# Reshaping a nanobody against a Methylocaldum protein

A lysine on one of the target's helices sits among aromatic and acidic side chains of the starting nanobody, offering a hydrocarbon stem to pack against and a charged tip to pair with. The target is a putative transmembrane protein from Methylocaldum, or possibly one domain of it. Every structure here, like every gain, loss and tie, is a computational estimate rather than a measurement.

Target sequence: MILPSLAFTVTLAAAAERWDIDALMHALSRIESGEKRYTEIKTMAVLKEPMRLSGTLSYRAPSFLEKRVLAPFEERYTVDGDSLTIENPAKGIKQTLSLASQPAIWAFVESIRAPLAGDLATLNRFYKISFGGSQRNWLLALVPTEPDMARLVRFVRIRGSNDRIDRIEIEETGGDLSVMTIEHQP

Starting nanobody: QVQLVESGGGLVQPGGSLRLSCAASGFTFGSAIAGWYRQAPGKQRELVARFTSDGGTEYADSVKGRFTISGDNAKNTVYLQMNSLKPEDTAVYYCNAELPPKPTFFGSADYWGQGTQVTVSS

Predicted starting complex, target first:
Amino acid sequence: MILPSLAFTVTLAAAAERWDIDALMHALSRIESGEKRYTEIKTMAVLKEPMRLSGTLSYRAPSFLEKRVLAPFEERYTVDGDSLTIENPAKGIKQTLSLASQPAIWAFVESIRAPLAGDLATLNRFYKISFGGSQRNWLLALVPTEPDMARLVRFVRIRGSNDRIDRIEIEETGGDLSVMTIEHQP
Amino acid sequence: QVQLVESGGGLVQPGGSLRLSCAASGFTFGSAIAGWYRQAPGKQRELVARFTSDGGTEYADSVKGRFTISGDNAKNTVYLQMNSLKPEDTAVYYCNAELPPKPTFFGSADYWGQGTQVTVSS
Repeated sequence: MILPSLAFTVTLAAAAERWDIDALMHALSRIESGEKRYTEIKTMAVLKEPMRLSGTLSYRAPSFLEKRVLAPFEERYTVDGDSLTIENPAKGIKQTLSLASQPAIWAFVESIRAPLAGDLATLNRFYKISFGGSQRNWLLALVPTEPDMARLVRFVRIRGSNDRIDRIEIEETGGDLSVMTIEHQP
Repeated sequence: QVQLVESGGGLVQPGGSLRLSCAASGFTFGSAIAGWYRQAPGKQRELVARFTSDGGTEYADSVKGRFTISGDNAKNTVYLQMNSLKPEDTAVYYCNAELPPKPTFFGSADYWGQGTQVTVSS
């Protein structure tokens, strides 16, 4: 009499990997530094045709961000910690401001810096957050709750793939729109 | 497409006068803050005259009483009347139009003309 051997098959239900806001924050927070080229299209009611800008964006963890406008005219905006430096050689401008004294600017800076630092708490301080899409085509939608920012900006939308930010859209309360497209190497 | 085109520069003797014009296309000056800047050889660009957001004007100390900024909305043109010109006024003069700054990750909506040369010499 041969008894068949019953093997218990333990089915390990692999937790489906969810691409949620926590997964995005984790992926972005692994970036230590980078410099990328961008193009930016500004559509404004006062202009008959859109304004086109190009330049570079730079990041260095934990708190350094820089936007250089290289065309049509040179400008530089450097943020490190609480310090914002604005340079415009054509106007002879170089000035340094405290972000803490400029709540609308601070809110805008944190829309990029806080995700790159994995800092959801700071992002929630300034924004109502919505997140959607897939790992390869995600959308982070930010609606300002900070009063000075909310008066000026209706939303910030950040789109990307995996740990890459591809596009930043800003719609102003007056209907003006800025779309920045960030270049990445395959 | 936005353009600012300056005209009216040239060679003039000390004590003379010139009127610079800046014609805009692609937007209306009434939506912007207009100004004149200048750059002499080897120097940084400096403000000459501008309108302010409260409807007033601002002048560099070196030109007060001699230069006047004005505008004509019907012609979409801004002017700089330059009187009692001195050799130190020799520079390239630039028209500027500025839309109010916005927190859109910084990037002014500034426009500049190509400039017009003013030379003051005997």

Numbering runs sequentially along each chain, with no antibody scheme. The lysine is target Lys91, met by binder Tyr37, Glu98, Asp110 and Trp112. Most of the starting interface comes from the nanobody's third binding loop, CDR3. All changes are in the binder, and each variant is compared with its parent, the best design so far.

## p.Pro103His, p.Phe106Val and p.Tyr111Gly

Together these CDR3 changes are computed to be neutral. His103 trades proline's contact with target Leu152 for a hydrogen bond to Glu172. Val106 keeps the backbone hydrogen bond to target Lys67 but packs against Lys67 and Phe108 instead of the patch around Ile105, while Gly111 gives up target Leu47 and Met51. Gains and losses may cancel, and the parent stays.

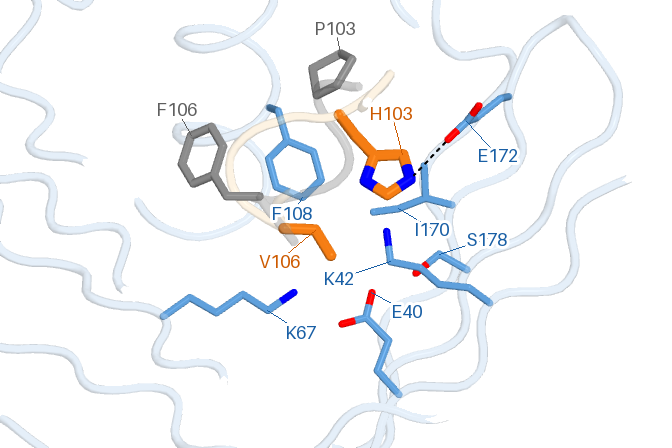
Changes p.Phe106Val and p.Pro103His, with old side chains in gray, new ones in orange, and target residues including Lys67, Phe108 and Glu172 in blue. Here and below, any dashes link polar atoms that lie close in one sampled model; only those that persist from model to model count as bonds in the text.

## p.Ser108Asp, p.Asp110Glu and p.Tyr111Thr

This variant roughly ties with the parent in silico and is not kept. Ser108 hydrogen-bonds to target Glu75, whereas Asp108 only grazes that fellow acid. Glu110 preserves the salt bridge to target Lys91 and adds contacts with Phe73 and Asn88, perhaps offsetting the packing lost at binder position 111.

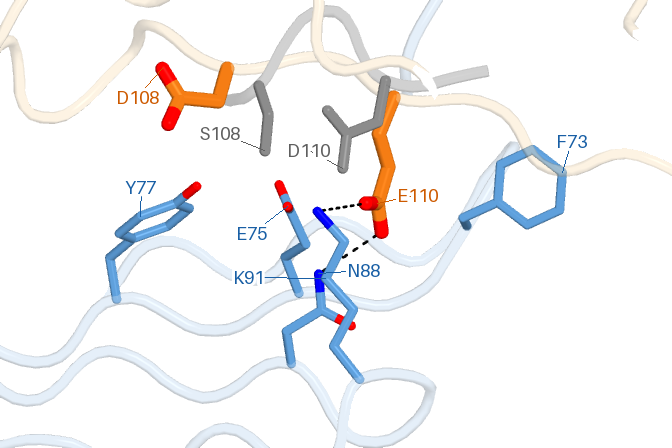
Changes p.Asp110Glu and p.Ser108Asp with target Phe73, Glu75, Asn88 and Lys91.

## p.Thr104Arg

Arginine at CDR3 position 104 is predicted to stabilize the complex, and this variant becomes the parent. Threonine makes only glancing contact, but arginine forms a salt bridge with target Glu75 and a backbone hydrogen bond to Tyr77, despite approaching the positive Lys91.

The binder also shifts. Its Phe105 gains packing against target Tyr77 and Ile105, while its Phe106 and Gly107 lose backbone hydrogen bonds. The benefit may come from this reseating as well as from the charge pair.

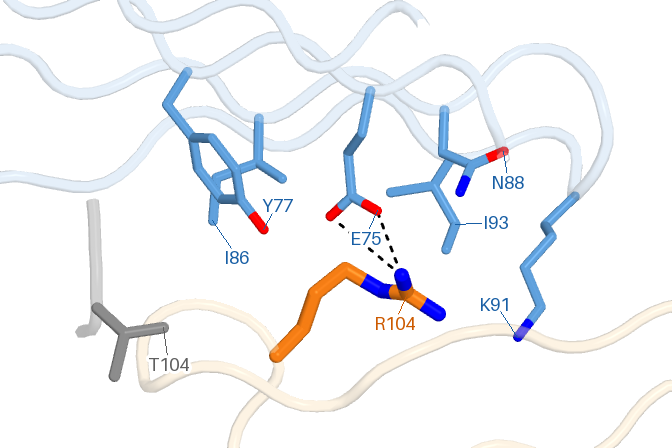
Change p.Thr104Arg near target Glu75, Tyr77 and Lys91, with the old binder laid onto the new pose.

## p.Ser31Trp, p.Leu99Val and p.Asp110Tyr

The result is a large predicted loss. In the parent, Ser31 in CDR1 and Leu99 in CDR3 rest against target Val46, and Asp110 bonds with target Asn88 and Lys91. The variant cannot be placed reliably, so its contacts are unknown. Crowding by tryptophan and removal of the acid are both plausible causes.

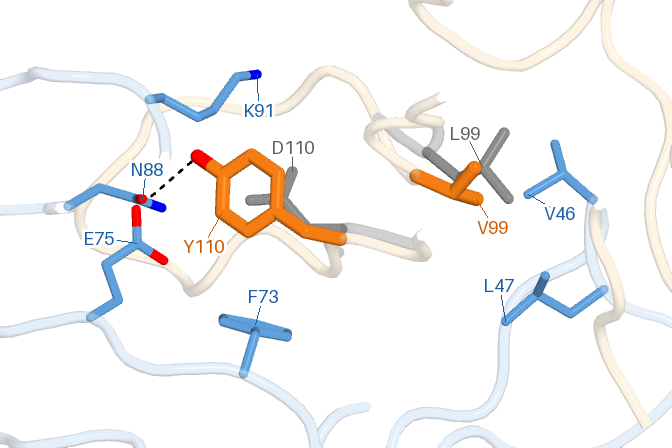
Changes p.Asp110Tyr and p.Leu99Val with target Val46, Asn88 and Lys91.

## p.Gly26Tyr, p.Ser31Val and p.Gly107Phe

This combination is computed to be strongly unfavorable, and it yields no trustworthy arrangement of the complex. The parent's Gly26 and Ser31 lie by the target's Val46 loop, and its Gly107 skims target Lys42 and Met44. Larger side chains may not fit, or the loops may need glycine's flexibility, but no single change can be blamed.

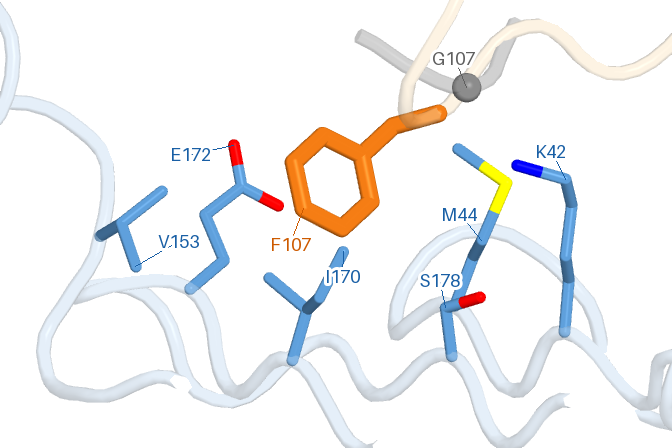
Change p.Gly107Phe with target Lys42, Met44, Ile170 and Glu172.

## p.Ala109Ile

Isoleucine at CDR3 position 109 leaves the design about level by the score. Alanine touches target Met51, and the larger side chain also reaches Lys42, Met44 and Phe73. There appears to be room for it, but the added contact brings no clear benefit, so the parent keeps alanine.

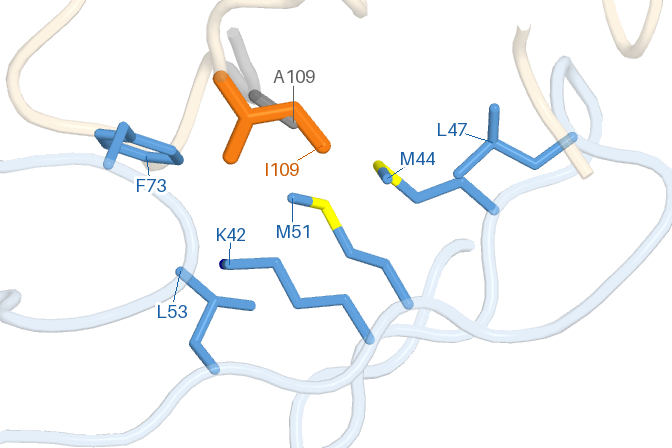
Change p.Ala109Ile among target Lys42, Met44, Met51 and Phe73.

## p.Gly26Lys, p.Arg104Leu and p.Tyr111Lys

This variant underperforms the parent in silico. In a shifted pose, Lys26 gains a salt bridge to target Glu49, while Lys111 holds target Leu47 but loses Met51. Leu104 packs against target Ile105 in place of arginine's bonds to Glu75 and Tyr77. Losing the arginine may contribute, although the changes cannot be separated.

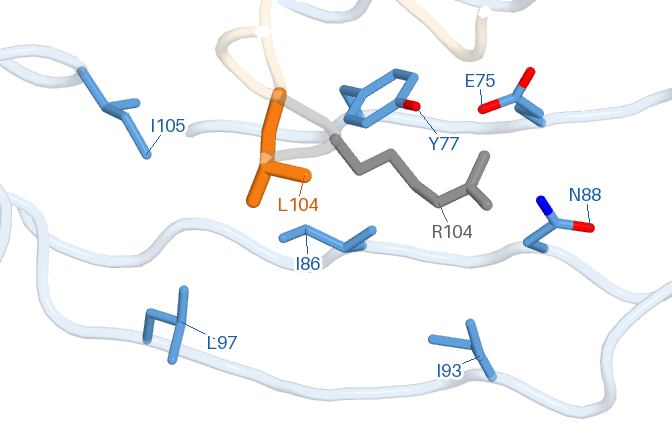
Change p.Arg104Leu with target Glu75, Tyr77 and Ile105.

## p.Phe106Asp

Aspartate at CDR3 position 106 is predicted to destabilize the complex, so the parent stands. Phenylalanine lies against hydrophobic target residues Ala104, Ile105, Phe108 and Leu152. Aspartate instead pairs with target Lys42 and Lys67, close to the negative Glu40, and binder Arg104 loses its salt bridge. In this background, the new charge pairs apparently do not repay what is lost.

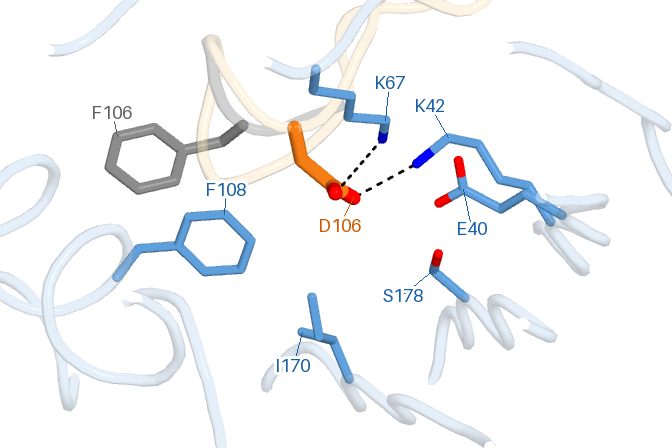
Change p.Phe106Asp near target Glu40, Lys42 and Lys67, with the old binder laid onto the new pose.

## p.Phe106Asp, p.Ala109Ile and p.Tyr111Ile

Combined, these changes give a large predicted gain and are all carried forward. Asp106 forms a salt bridge with target Lys42 and touches Phe108, though Glu40 is still close. Ile109 fits against target Lys42, Met51 and Phe73, and Ile111 has no lasting contact.

The pose moves, and binder Phe105 gains target Ala104, Met149 and Leu152, taking over part of the surface that Phe106 covers in the parent. This may explain why aspartate now works, even as binder Lys102 and Arg104 lose their salt bridges. Neither Asp106 nor Ile109 helps alone, and Ile111 is untested alone, so the credit belongs to the combination.

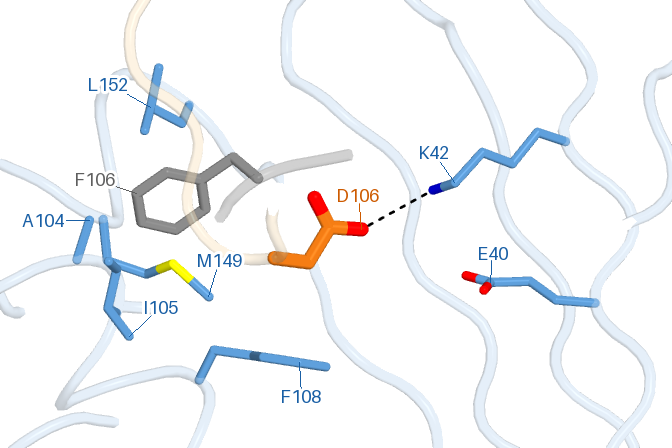
Change p.Phe106Asp with target Glu40, Lys42, Phe108 and Leu152.

## p.Ile109Phe

Phenylalanine at 109 is far inferior to the new parent by the score. The ring keeps target Lys42 and Met51 and adds Met44 and Leu53, but loses Phe73. Its shape may suit this spot poorly, though the contacts do not explain so large a drop.

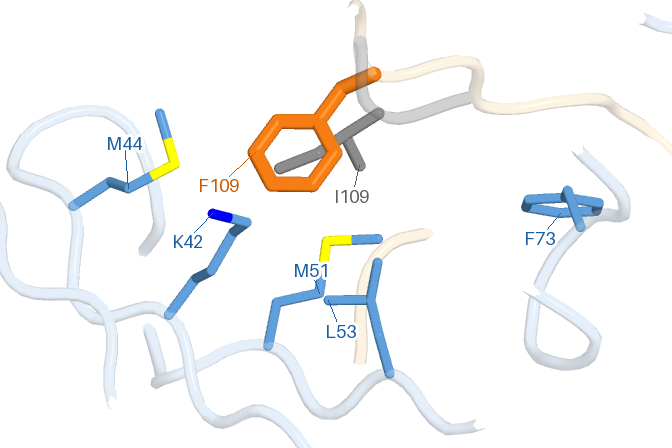
Change p.Ile109Phe among target Lys42, Met44, Met51, Leu53 and Phe73.

## p.Ser31Ile

This CDR1 change is predicted to destabilize the complex greatly. Both side chains touch target Val46, and the differences appear in CDR3. Binder Phe105 loses target Met149, Leu152 and Val153, even as binder Asp106 gains a salt bridge to target Lys67. Extra bulk in one loop may pull another from its hydrophobic seat.

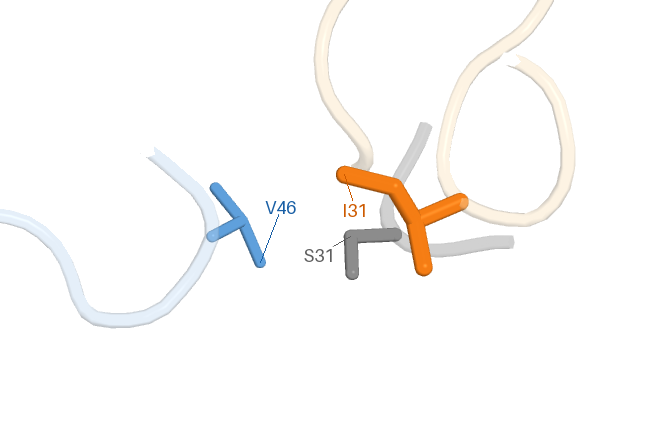
Change p.Ser31Ile beside target Val46.

## p.Phe105Met

Methionine at CDR3 position 105 is computed to be unfavorable. The parent's ring nestles among target Ala104, Phe108, Met149, Leu152, Val153, Ile170 and Glu172, of which methionine retains only Phe108. A slim, flexible chain probably fills this pocket less well than a broad ring, although both are hydrophobic.

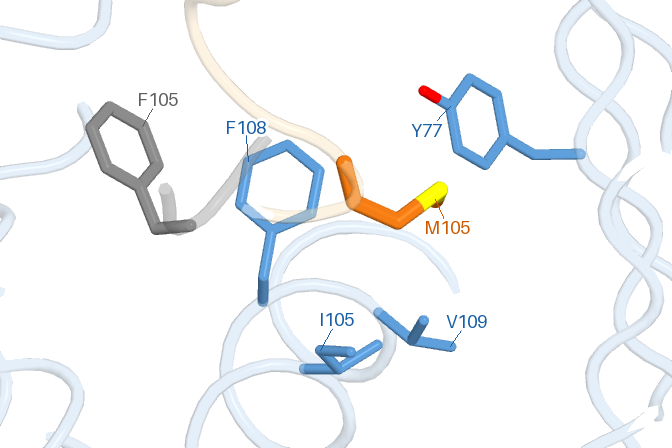
Change p.Phe105Met near target Tyr77, Ile105, Phe108 and Val109, with the old binder laid onto the new pose.

## p.Phe27Val, p.Arg104Lys and p.Asp110Tyr

The variant underperforms by a wide margin in silico, with no dependable structure to inspect. In the parent, Phe27 in CDR1 and Arg104 only brush the target, whereas Asp110 engages target Phe73, Asn88 and Lys91. Losing that acid is a reasonable suspect, though Phe27 might also support the shape of its own loop.

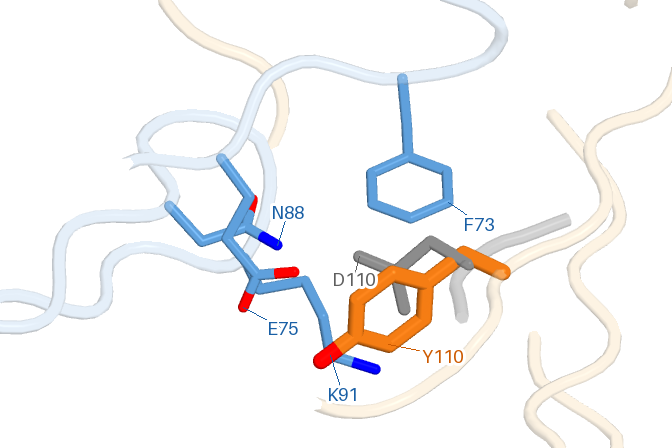
Change p.Asp110Tyr with target Phe73, Glu75, Asn88 and Lys91.

## p.Glu98Ile, p.Asp106Phe and p.Ile109Ala

These CDR3 changes bring a steep predicted loss, and the binder's placement becomes uncertain. They remove the acids through which positions 98 and 106 pair with target Lys91 and Lys42, and they shrink the side chain facing target Met51. Phe106 and Ala109 both serve in earlier parents, so the cause may be Ile98 or the changed surroundings.

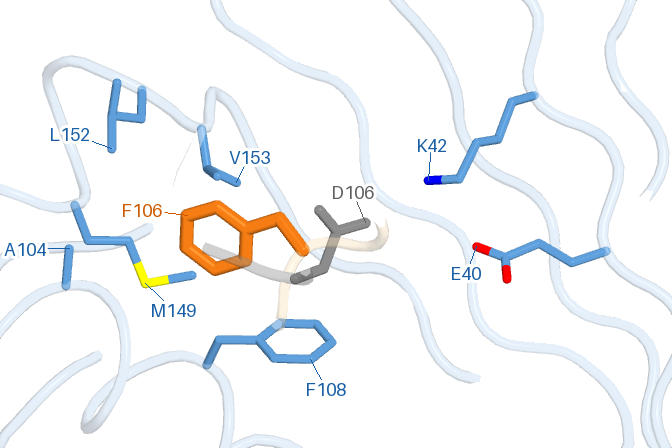
Change p.Asp106Phe with target Glu40, Lys42 and Phe108.

## p.Ile109Leu

Leucine at 109 is inferior by the score, and the parent is retained. Like phenylalanine, it keeps target Lys42 and Met51 and reaches Leu53 while losing Phe73. Since leucine and isoleucine are the same size, the position of the branch seems to matter.

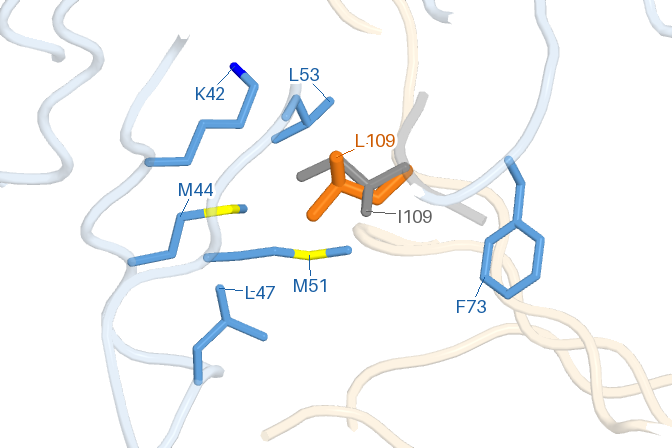
Change p.Ile109Leu among target Lys42, Met51, Leu53 and Phe73.

## The final design

The best design carries p.Thr104Arg, p.Phe106Asp, p.Ala109Ile and p.Tyr111Ile. It far outperforms the starting nanobody in silico, though its interface is predicted with only moderate confidence.

Final sequence: QVQLVESGGGLVQPGGSLRLSCAASGFTFGSAIAGWYRQAPGKQRELVARFTSDGGTEYADSVKGRFTISGDNAKNTVYLQMNSLKPEDTAVYYCNAELPPKPRFDGSIDIWGQGTQVTVSS

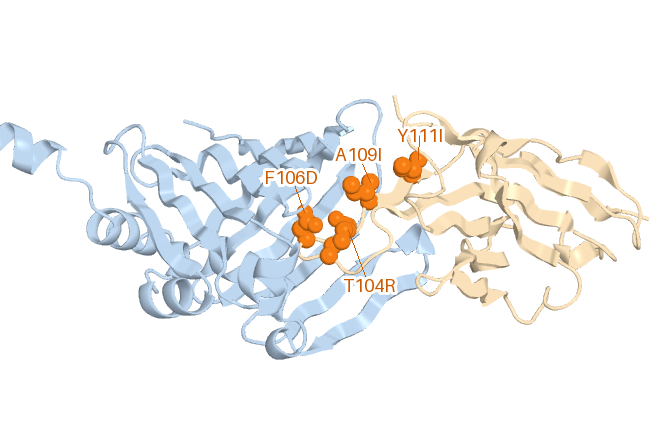
The whole final complex, with the target in pale blue, the binder in pale orange and side chains that differ from the start as orange spheres.

## What this target wants from a binder

The predictions favor a CDR3 that combines close hydrophobic fit with acids facing the target's lysines. Binder position 105 prefers an aromatic ring in the pocket around target Phe108, Met149 and Leu152. Position 109 prefers isoleucine against target Lys42, Met51 and Phe73. Binder Glu98 and Asp110 pair with target Lys91, supported by framework Tyr37 and Trp112, although neither acid is tested alone.

Other preferences depend on context. Binder Asp106, paired with target Lys42, is favored alongside Ile109 and Ile111 but not by itself. Arg104 helps when introduced, yet it makes little contact in the final model, and position 111 need not touch the target.

The predictions argue against methionine at 105, leucine or phenylalanine at 109, and combinations that strip an acid from beside target Lys91. They also favor a small residue at binder position 31, next to target Val46, since every variant that enlarges this serine fares far worse.